Q: A helical tryptophan lies in the site where this antibody Fv meets its target, a DUF3077 domain-containing protein from Gammaproteobacteria.

The target is: MTLTRADFHEQNQASACTEALRLFEQKAVLQGAWLNWVASQIYTLRPAAYASMVRRELSLLQESSEN

The starting design is: VH: QVQLVQSGAEVKKPGASVKVSCKASGYTFTDYYMHWVRQAPGQGLEWMGRIDAGLGDTKYAPRLQDRVTMTRDTSTSTVYMELSSLRSEDTAVYYCARPASEFSITLAYWGQGTTVTVSS VL: DVVMTQSPLSLPVTLGQPASISCKSSQSPENSDGTRYLNWFQQRPGQSPRRLIYEAEYRASGVPDRFSGSGSGTDFTLKISRVEAEDVGVYYCMQSRQLPYTFGQGTRLEIK

Here is the predicted structure of the unmutated complex.
Amino acid sequence: MTLTRADFHEQNQASACTEALRLFEQKAVLQGAWLNWVASQIYTLRPAAYASMVRRELSLLQESSEN
Amino acid sequence: QVQLVQSGAEVKKPGASVKVSCKASGYTFTDYYMHWVRQAPGQGLEWMGRIDAGLGDTKYAPRLQDRVTMTRDTSTSTVYMELSSLRSEDTAVYYCARPASEFSITLAYWGQGTTVTVSS
Amino acid sequence: DVVMTQSPLSLPVTLGQPASISCKSSQSPENSDGTRYLNWFQQRPGQSPRRLIYEAEYRASGVPDRFSGSGSGTDFTLKISRVEAEDVGVYYCMQSRQLPYTFGQGTRLEIK
């Protein structure tokens, strides 16, 4: 069964938000090493479309923290 | 809050150079790219290039590569765009713009623009 | 370079009516991970551009929900469900899939 983009997004949104939060919480701890560490973490995520969701959620978290 | 404040308007003659500054505040300057986009009068937007504010690495639009130089000064959180061998076609408003996050390539924050006029 | 073609270039709209702007790219801005690097900007008269839509469909922070983006392949659309007076300006699509980043020619939205 092939998921539509919307179905895949709906099924994985909560997980992607949780993973993004886990990555973001390490920013203060890892400081200058954070970006490289995040890249390595996202690189291991499967499928690639899920990794893209996590990256998007992480971007939103960072943007929110600047406001 | 993120702010990008650019230097004032410039009037130049053909063949001269112009250097526009963009001073950043409200965030960690060295964590982000800064992009430059220009807009000729009555025309659309043209991406000129970007600089990594931390590392200083640059990428330029091929059309401008021979004439544009982007630099930054981390002690003042300021990025500079220099365009040489100016032509009348370089008359434009020049904008600096920052991505939404370190993981985004969308241009979320924009400077107020700097008008550069090239005329005889 | 990826050529971005917008239509219409001029769009007079009656207040409260819908508006639709098309953007067609000469190469798909979709990445292998499904991300569509297609962005929409609004430029009000005398102002800097403002980000509206990123990744084809996601609204930027602070953008009213009457704005929506859609599309796939090489064909993308920005819709305004009910045009308000503050929506006057020029709208640009931009692909950020490959360098150099390129913009459409712009669509001027006017209230008639």
């Amino acid at each position: 069964m092939t998921l539509t983009r919307a179905d895949f997004h709906e099924q994985n949104q909560a997980s992607a938000c949780t993973e993004a939060l886990r990555l973001f919480e390490q920013k203060a701890v890892l400081q200058g090493a954070w970006l490289n560490w995040v890249a390595s973490q996202i690189y291991t995520l499967r499928p690639a479309a899920y990794a893209s969701m996590v990256r998007r959620e992480l971007s939103l978290l960072q943007e929110s923290s600047e406001n | 809050q993120v702010q990008l404040v650019q230097s004032g308007a410039e009037v130049k003659k053909p063949g001269a150079s112009v250097k526009v500054s963009c001073k950043a505040s409200g965030y960690t300057f060295t964590d982000y790219y800064m992009h430059w986009v220009r807009q000729a009068p009555g025309q659309g937007l043209e991406w000129m290039g970007r600089i990594d504010a931390g590392l200083g690495d640059t990428k330029y639009a091929p059309r401008l590569q021979d004439r544009v130089t982007m630099t930054r000064d981390t002690s003042t959180s300021t990025v500079y765009m220099e365009l040489s061998s100016l032509r009348s076609e370089d008359t434009a408003v020049y904008y600096c713009a920052r991505p939404a996050s370190e993981f985004s390539i969308t241009l979320a924050y924009w400077g107020q623009g700097t008008t550069v006029t090239v005329s005889s | 370079d990826v050529v971005m073609t917008q239509s219409p270039l001029s769009l007079p709209v009656t207040l409260g009516q819908p508006a639709s702007i098309s953007c067609k790219s000469s190469q798909s801005p979709e990445n292998s991970d499904g991300t569509r690097y297609l962005n929409w900007f609004q430029q009000r008269p005398g102002q800097s551009p403002r980000r509206l839509i990123y990744e084809a469909e996601y609204r930027a922070s602070g953008v009213p929900d009457r704005f929506s983006g859609s599309g796939s392949g090489t064909d993308f659309t920005l819709k305004i469900s009910r045009v308000e007076a503050e929506d006057v300006g020029v709208y640009y699509c931009m692909q950020s899939r490959q360098l150099p980043y390129t913009f459409g020619q712009g669509t001027r939205l006017e209230i008639k």

How should I read the comparisons?

A: Every structure and outcome comes from prediction, and none from measurement. HC and LC mark the binder's heavy and light chains, each numbered sequentially; other residues are the target's.

Q: LC Y58 lies against H9 and R56, hydrogen-bonding to both. What does LC Y58Q do to affinity?

A: Predicted affinity falls sharply, with no reliable placement of the binder. Glutamine probably cannot replace the ring's broad contact.

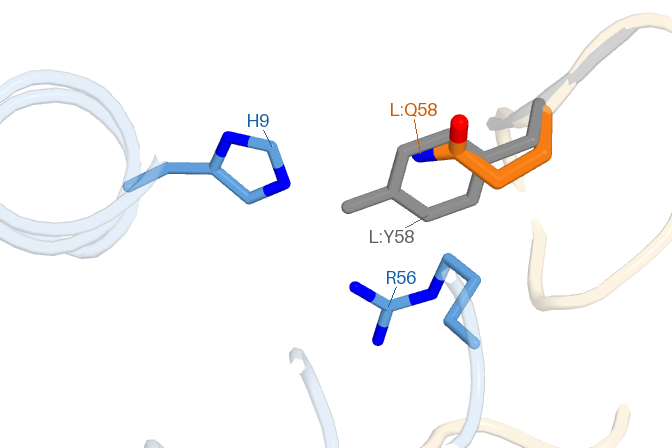
LC Y58Q overlaid on the earlier pose, with the old side chain gray, the new one orange, and target H9 and R56 blue. The close-ups each come from a single predicted structure, whose polar contacts are dashed; some don't hold up in repeat predictions, and the text doesn't count them.

Q: LC R36 rests against the similarly charged R5. Does LC R36Y tighten or loosen the complex?

A: Neither, in the model, so the start remains the incumbent. Tyrosine makes no lasting contact, R55 switches its salt bridge from LC D33 to LC E55, and hydrogen bonds shift. Gains and losses may cancel.

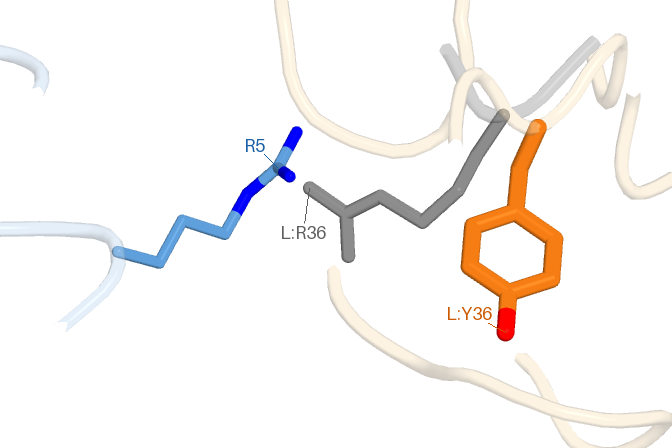
LC R36Y beside target R5.

Q: HC F103, in CDR-H3, touches W34, L35, V38 and L58. How does HC F103L alter recognition?

A: Predicted recognition improves, and this candidate becomes the incumbent. Leucine contacts L35, L58 and S59, and may fit this hydrophobic patch more comfortably than the ring.

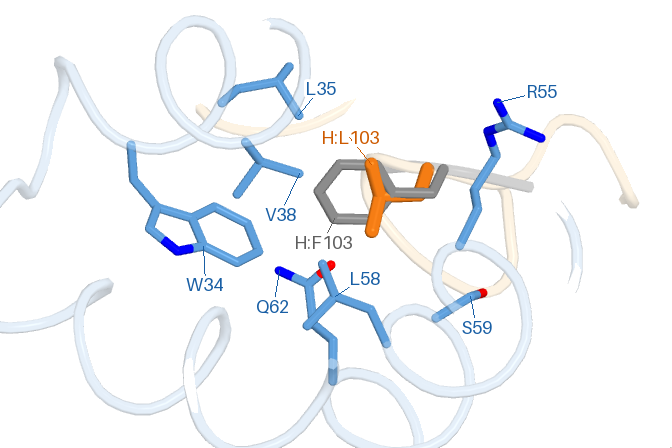
HC F103L among target W34, L35, V38, L58 and S59.

Q: LC P29, in CDR-L1, has no persistent target contact. Is LC P29L a stronger or weaker binder?

A: It is predicted to bind about equally and is not kept. Leucine also makes no lasting contact, which probably explains why.

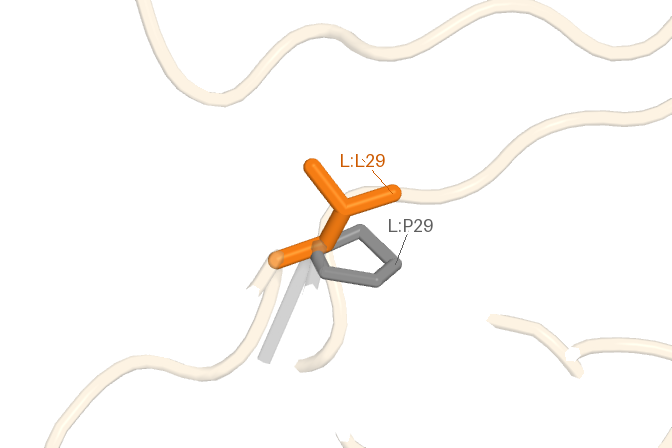
LC P29L, with no target residue near enough to draw.

Q: HC E102 forms a salt bridge with K27, touches W34 and hydrogen-bonds to Q62. Does HC E102L hurt or help?

A: It hurts predicted binding badly, leaving no dependable pose. Leucine offers neither charge nor side-chain hydrogen bonds, so this network probably unravels.

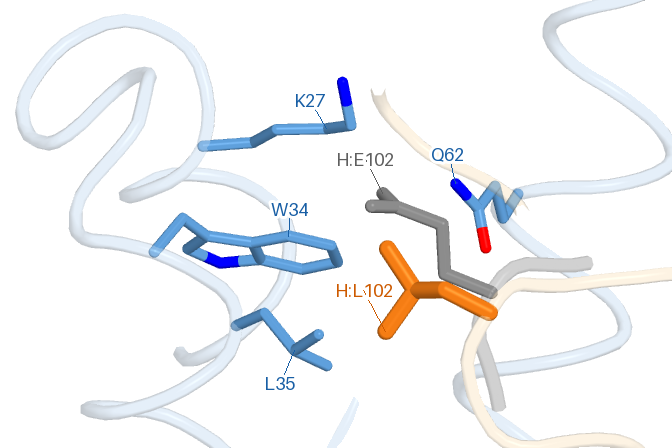
HC E102L with target K27, W34, L35 and Q62.

Q: LC E57, in CDR-L2, forms a salt bridge with R5. How does LC E57R affect affinity?

A: Computed affinity drops steeply, and the docking becomes uncertain. The reversal likely sets two positive charges against each other.

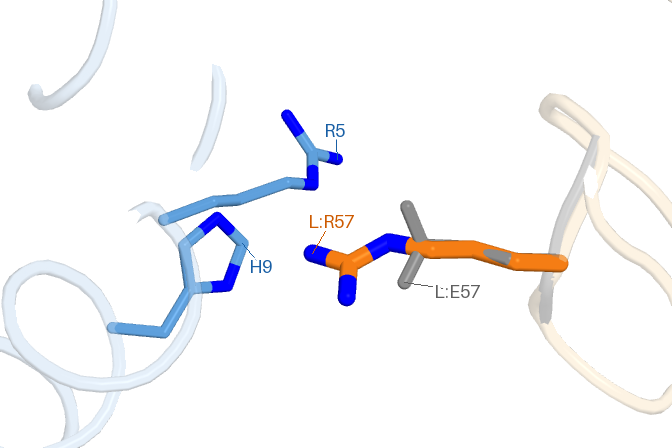
LC E57R overlaid on the earlier pose, near target R5 and H9.

Q: HC Y109, in CDR-H3, only grazes E63, E66 and N67. Is the complex tighter or looser with HC Y109K?

A: The modelled complex tightens, and the mutation is carried forward. Lysine just brushes E63 and E66, while HC V2 gains contact with E66 and LC Y58 with H9. Positive charge may suit these glutamates even without a salt bridge.

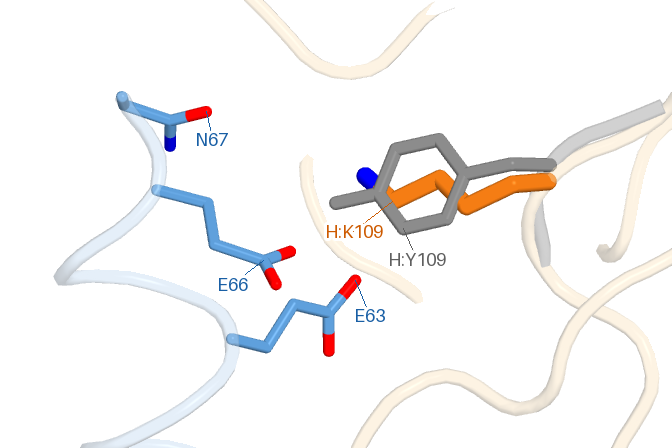
HC Y109K near target E63, E66 and N67.

Q: HC A100 lightly touches E63 and E66. What happens to recognition with HC A100F?

A: Predicted recognition worsens greatly, and no convincing complex forms. The space beside the target helix is probably too small for a ring.

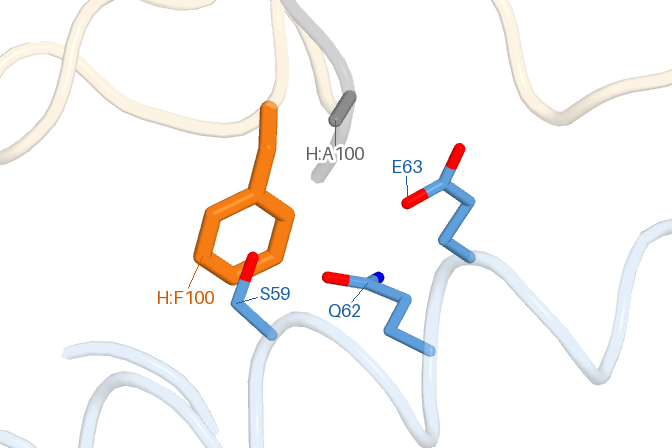
HC A100F overlaid on the earlier pose, with target S59, Q62 and E63.

Q: HC L103 nestles against L35, L58 and S59. Is HC L103S stronger or weaker than the incumbent?

A: Much weaker, by prediction, with no settled binding mode. Small, polar serine likely leaves the hydrophobic patch unfilled.

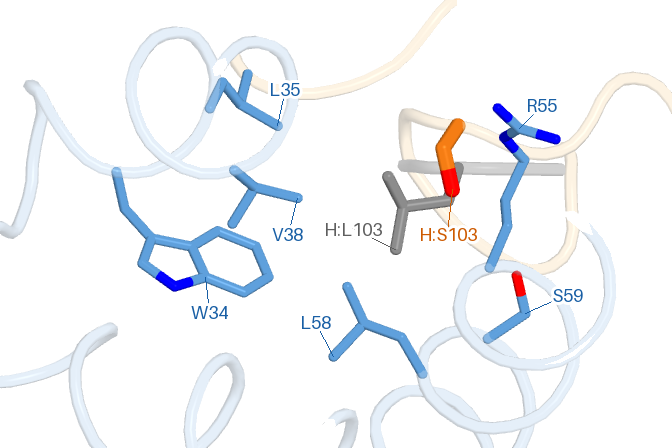
HC L103S facing target L35, L58 and S59.

Q: LC T35 hydrogen-bonds to S52 and R55. Does LC T35Q help or hurt?

A: Neither, as modelled, so the incumbent stays. Glutamine keeps a bond to R55 and leans on S52, suggesting that either polar residue serves.

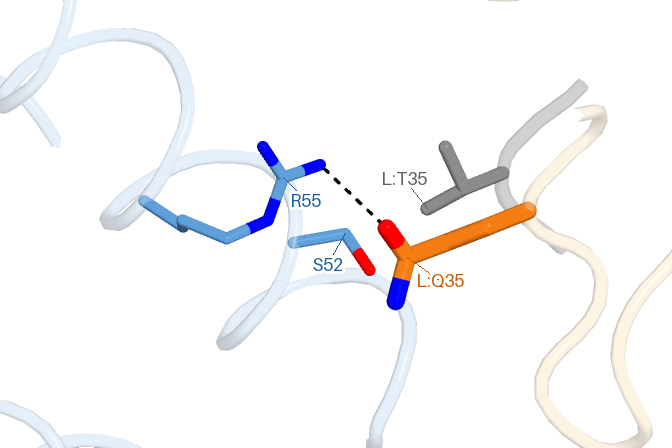
LC T35Q beside target S52 and R55.

Q: Returning to HC L103 and its contacts with L35, L58 and S59, what is the effect of HC L103K on affinity?

A: Expected affinity decreases greatly, and the pose is unreliable. Lysine has the length serine lacks, but burying its charge is probably costly.

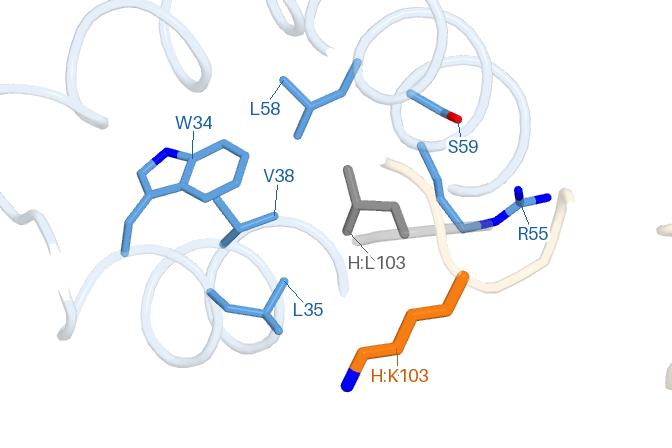
HC L103K overlaid on the earlier pose, facing target L35, L58 and S59.

Q: HC S101 hydrogen-bonds to S59 and sits against it and Q62. Does HC S101Y tighten or loosen the complex?

A: It loosens the modelled complex severely, leaving no clear arrangement. Tyrosine keeps a hydroxyl but seems too bulky for serine's place.

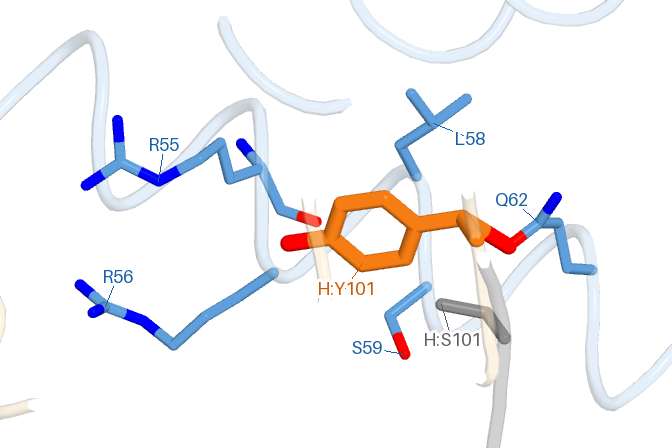
HC S101Y with target R55, R56, L58, S59 and Q62.

Q: HC I105, in CDR-H3, makes no regular target contact. How does HC I105T change recognition?

A: Computed recognition improves, giving a new incumbent. Threonine makes no regular contact either. HC L103 gains a backbone hydrogen bond to R55 and LC D33 gains contact with S52, while LC E57 loses its bridge to R5. The loop may settle differently, but the contacts do not establish a cause.

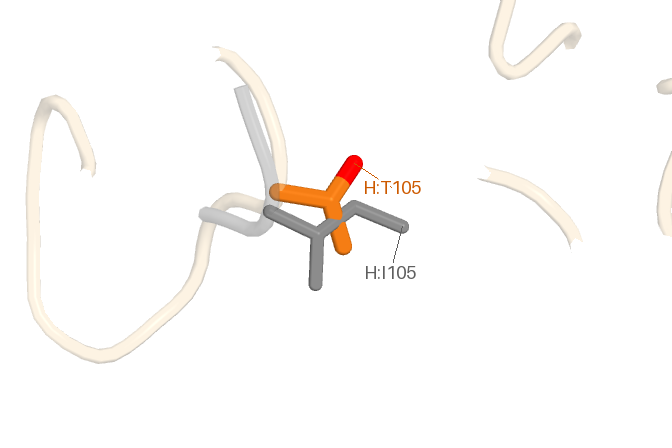
HC I105T, with no target residue within drawing range.

Q: LC Y58 now lies along R56 and hydrogen-bonds to it. Does LC Y58V make a stronger or weaker binder?

A: A far weaker one is predicted, without a trustworthy pose. Like glutamine, valine presumably lacks tyrosine's combination of flat surface and far-reaching hydroxyl.

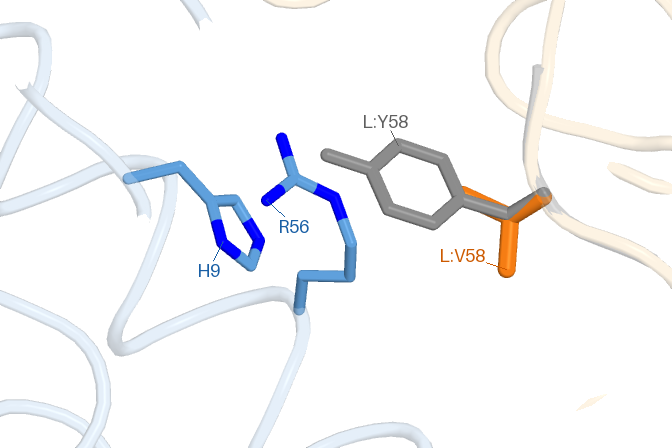
LC Y58V overlaid on the earlier pose, beside target H9 and R56.

Q: HC S101 still bonds to S59 and touches Q62. Does HC S101M hurt or help?

A: It hurts greatly in the prediction, and the binder finds no definite position. As with tyrosine, crowding and loss of the S59 bond are likely causes.

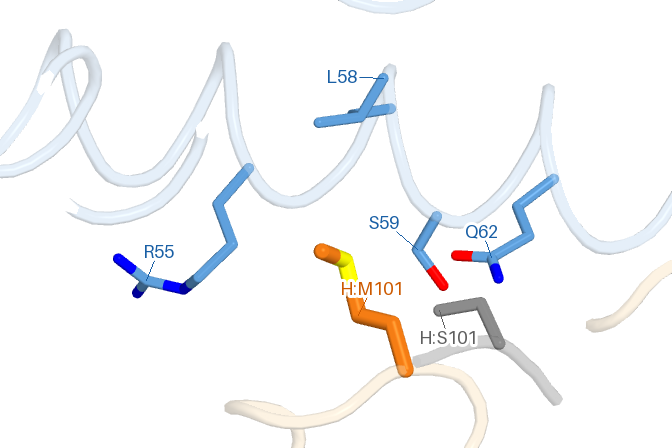
HC S101M with target R55, L58, S59 and Q62.

Q: LC D33, in CDR-L1, rests on A48 and S52. What does LC D33K do to affinity?

A: Predicted affinity falls a long way, with no credible docking. Lysine may be too long here, and nearby R55 may repel it.

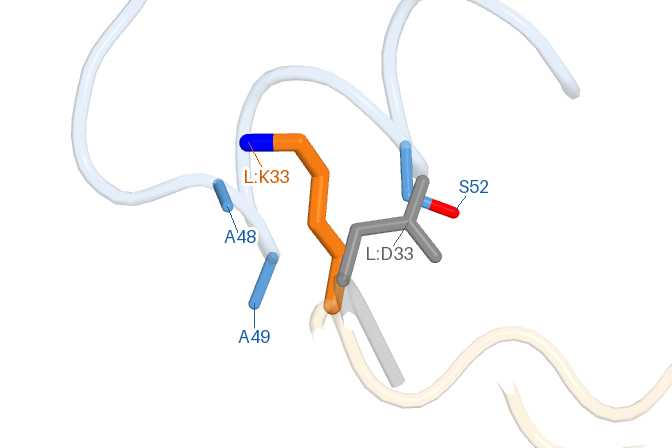
LC D33K overlaid on the earlier pose, near target A48, A49 and S52.

Q: Which candidate comes out best overall?

A: HC F103L+I105T+Y109K, which is predicted to bind far better than the start and has a confidently modelled interface.

Its sequence is: VH: QVQLVQSGAEVKKPGASVKVSCKASGYTFTDYYMHWVRQAPGQGLEWMGRIDAGLGDTKYAPRLQDRVTMTRDTSTSTVYMELSSLRSEDTAVYYCARPASELSTTLAKWGQGTTVTVSS VL: DVVMTQSPLSLPVTLGQPASISCKSSQSPENSDGTRYLNWFQQRPGQSPRRLIYEAEYRASGVPDRFSGSGSGTDFTLKISRVEAEDVGVYYCMQSRQLPYTFGQGTRLEIK

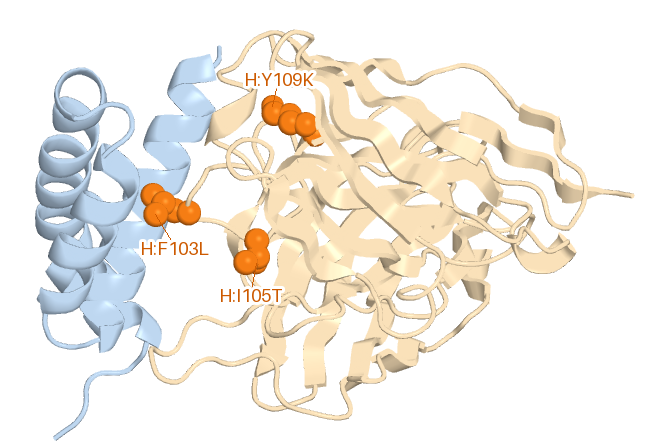
The whole final complex, with the target pale blue, the binder pale orange and the mutated side chains as orange spheres.

Q: What does this target want from a binder?

A: At the centre, the predictions favor a medium-sized hydrophobic residue at HC 103, leucine against L35 and L58. Beside it they favor small residues at HC 100 and 101, and glutamate at HC 102 for K27 and Q62. Tyrosine at LC 58 suits R56, while threonine at HC 105 and lysine at HC 109 appear to help less directly.

Around that core, the modelled charges are largely complementary: HC D31, LC E30 and LC E55 meet the target's basic residues, while HC R98 and LC R51 meet E66 and E63. LC 29, 35 and 36 tolerate the mutations tried. The predictions disfavor bulk at HC 100 or 101, a hydrophobic replacement at HC 102, polar or charged residues at HC 103, loss of the LC 58 tyrosine, and positive charge at LC 33 or 57.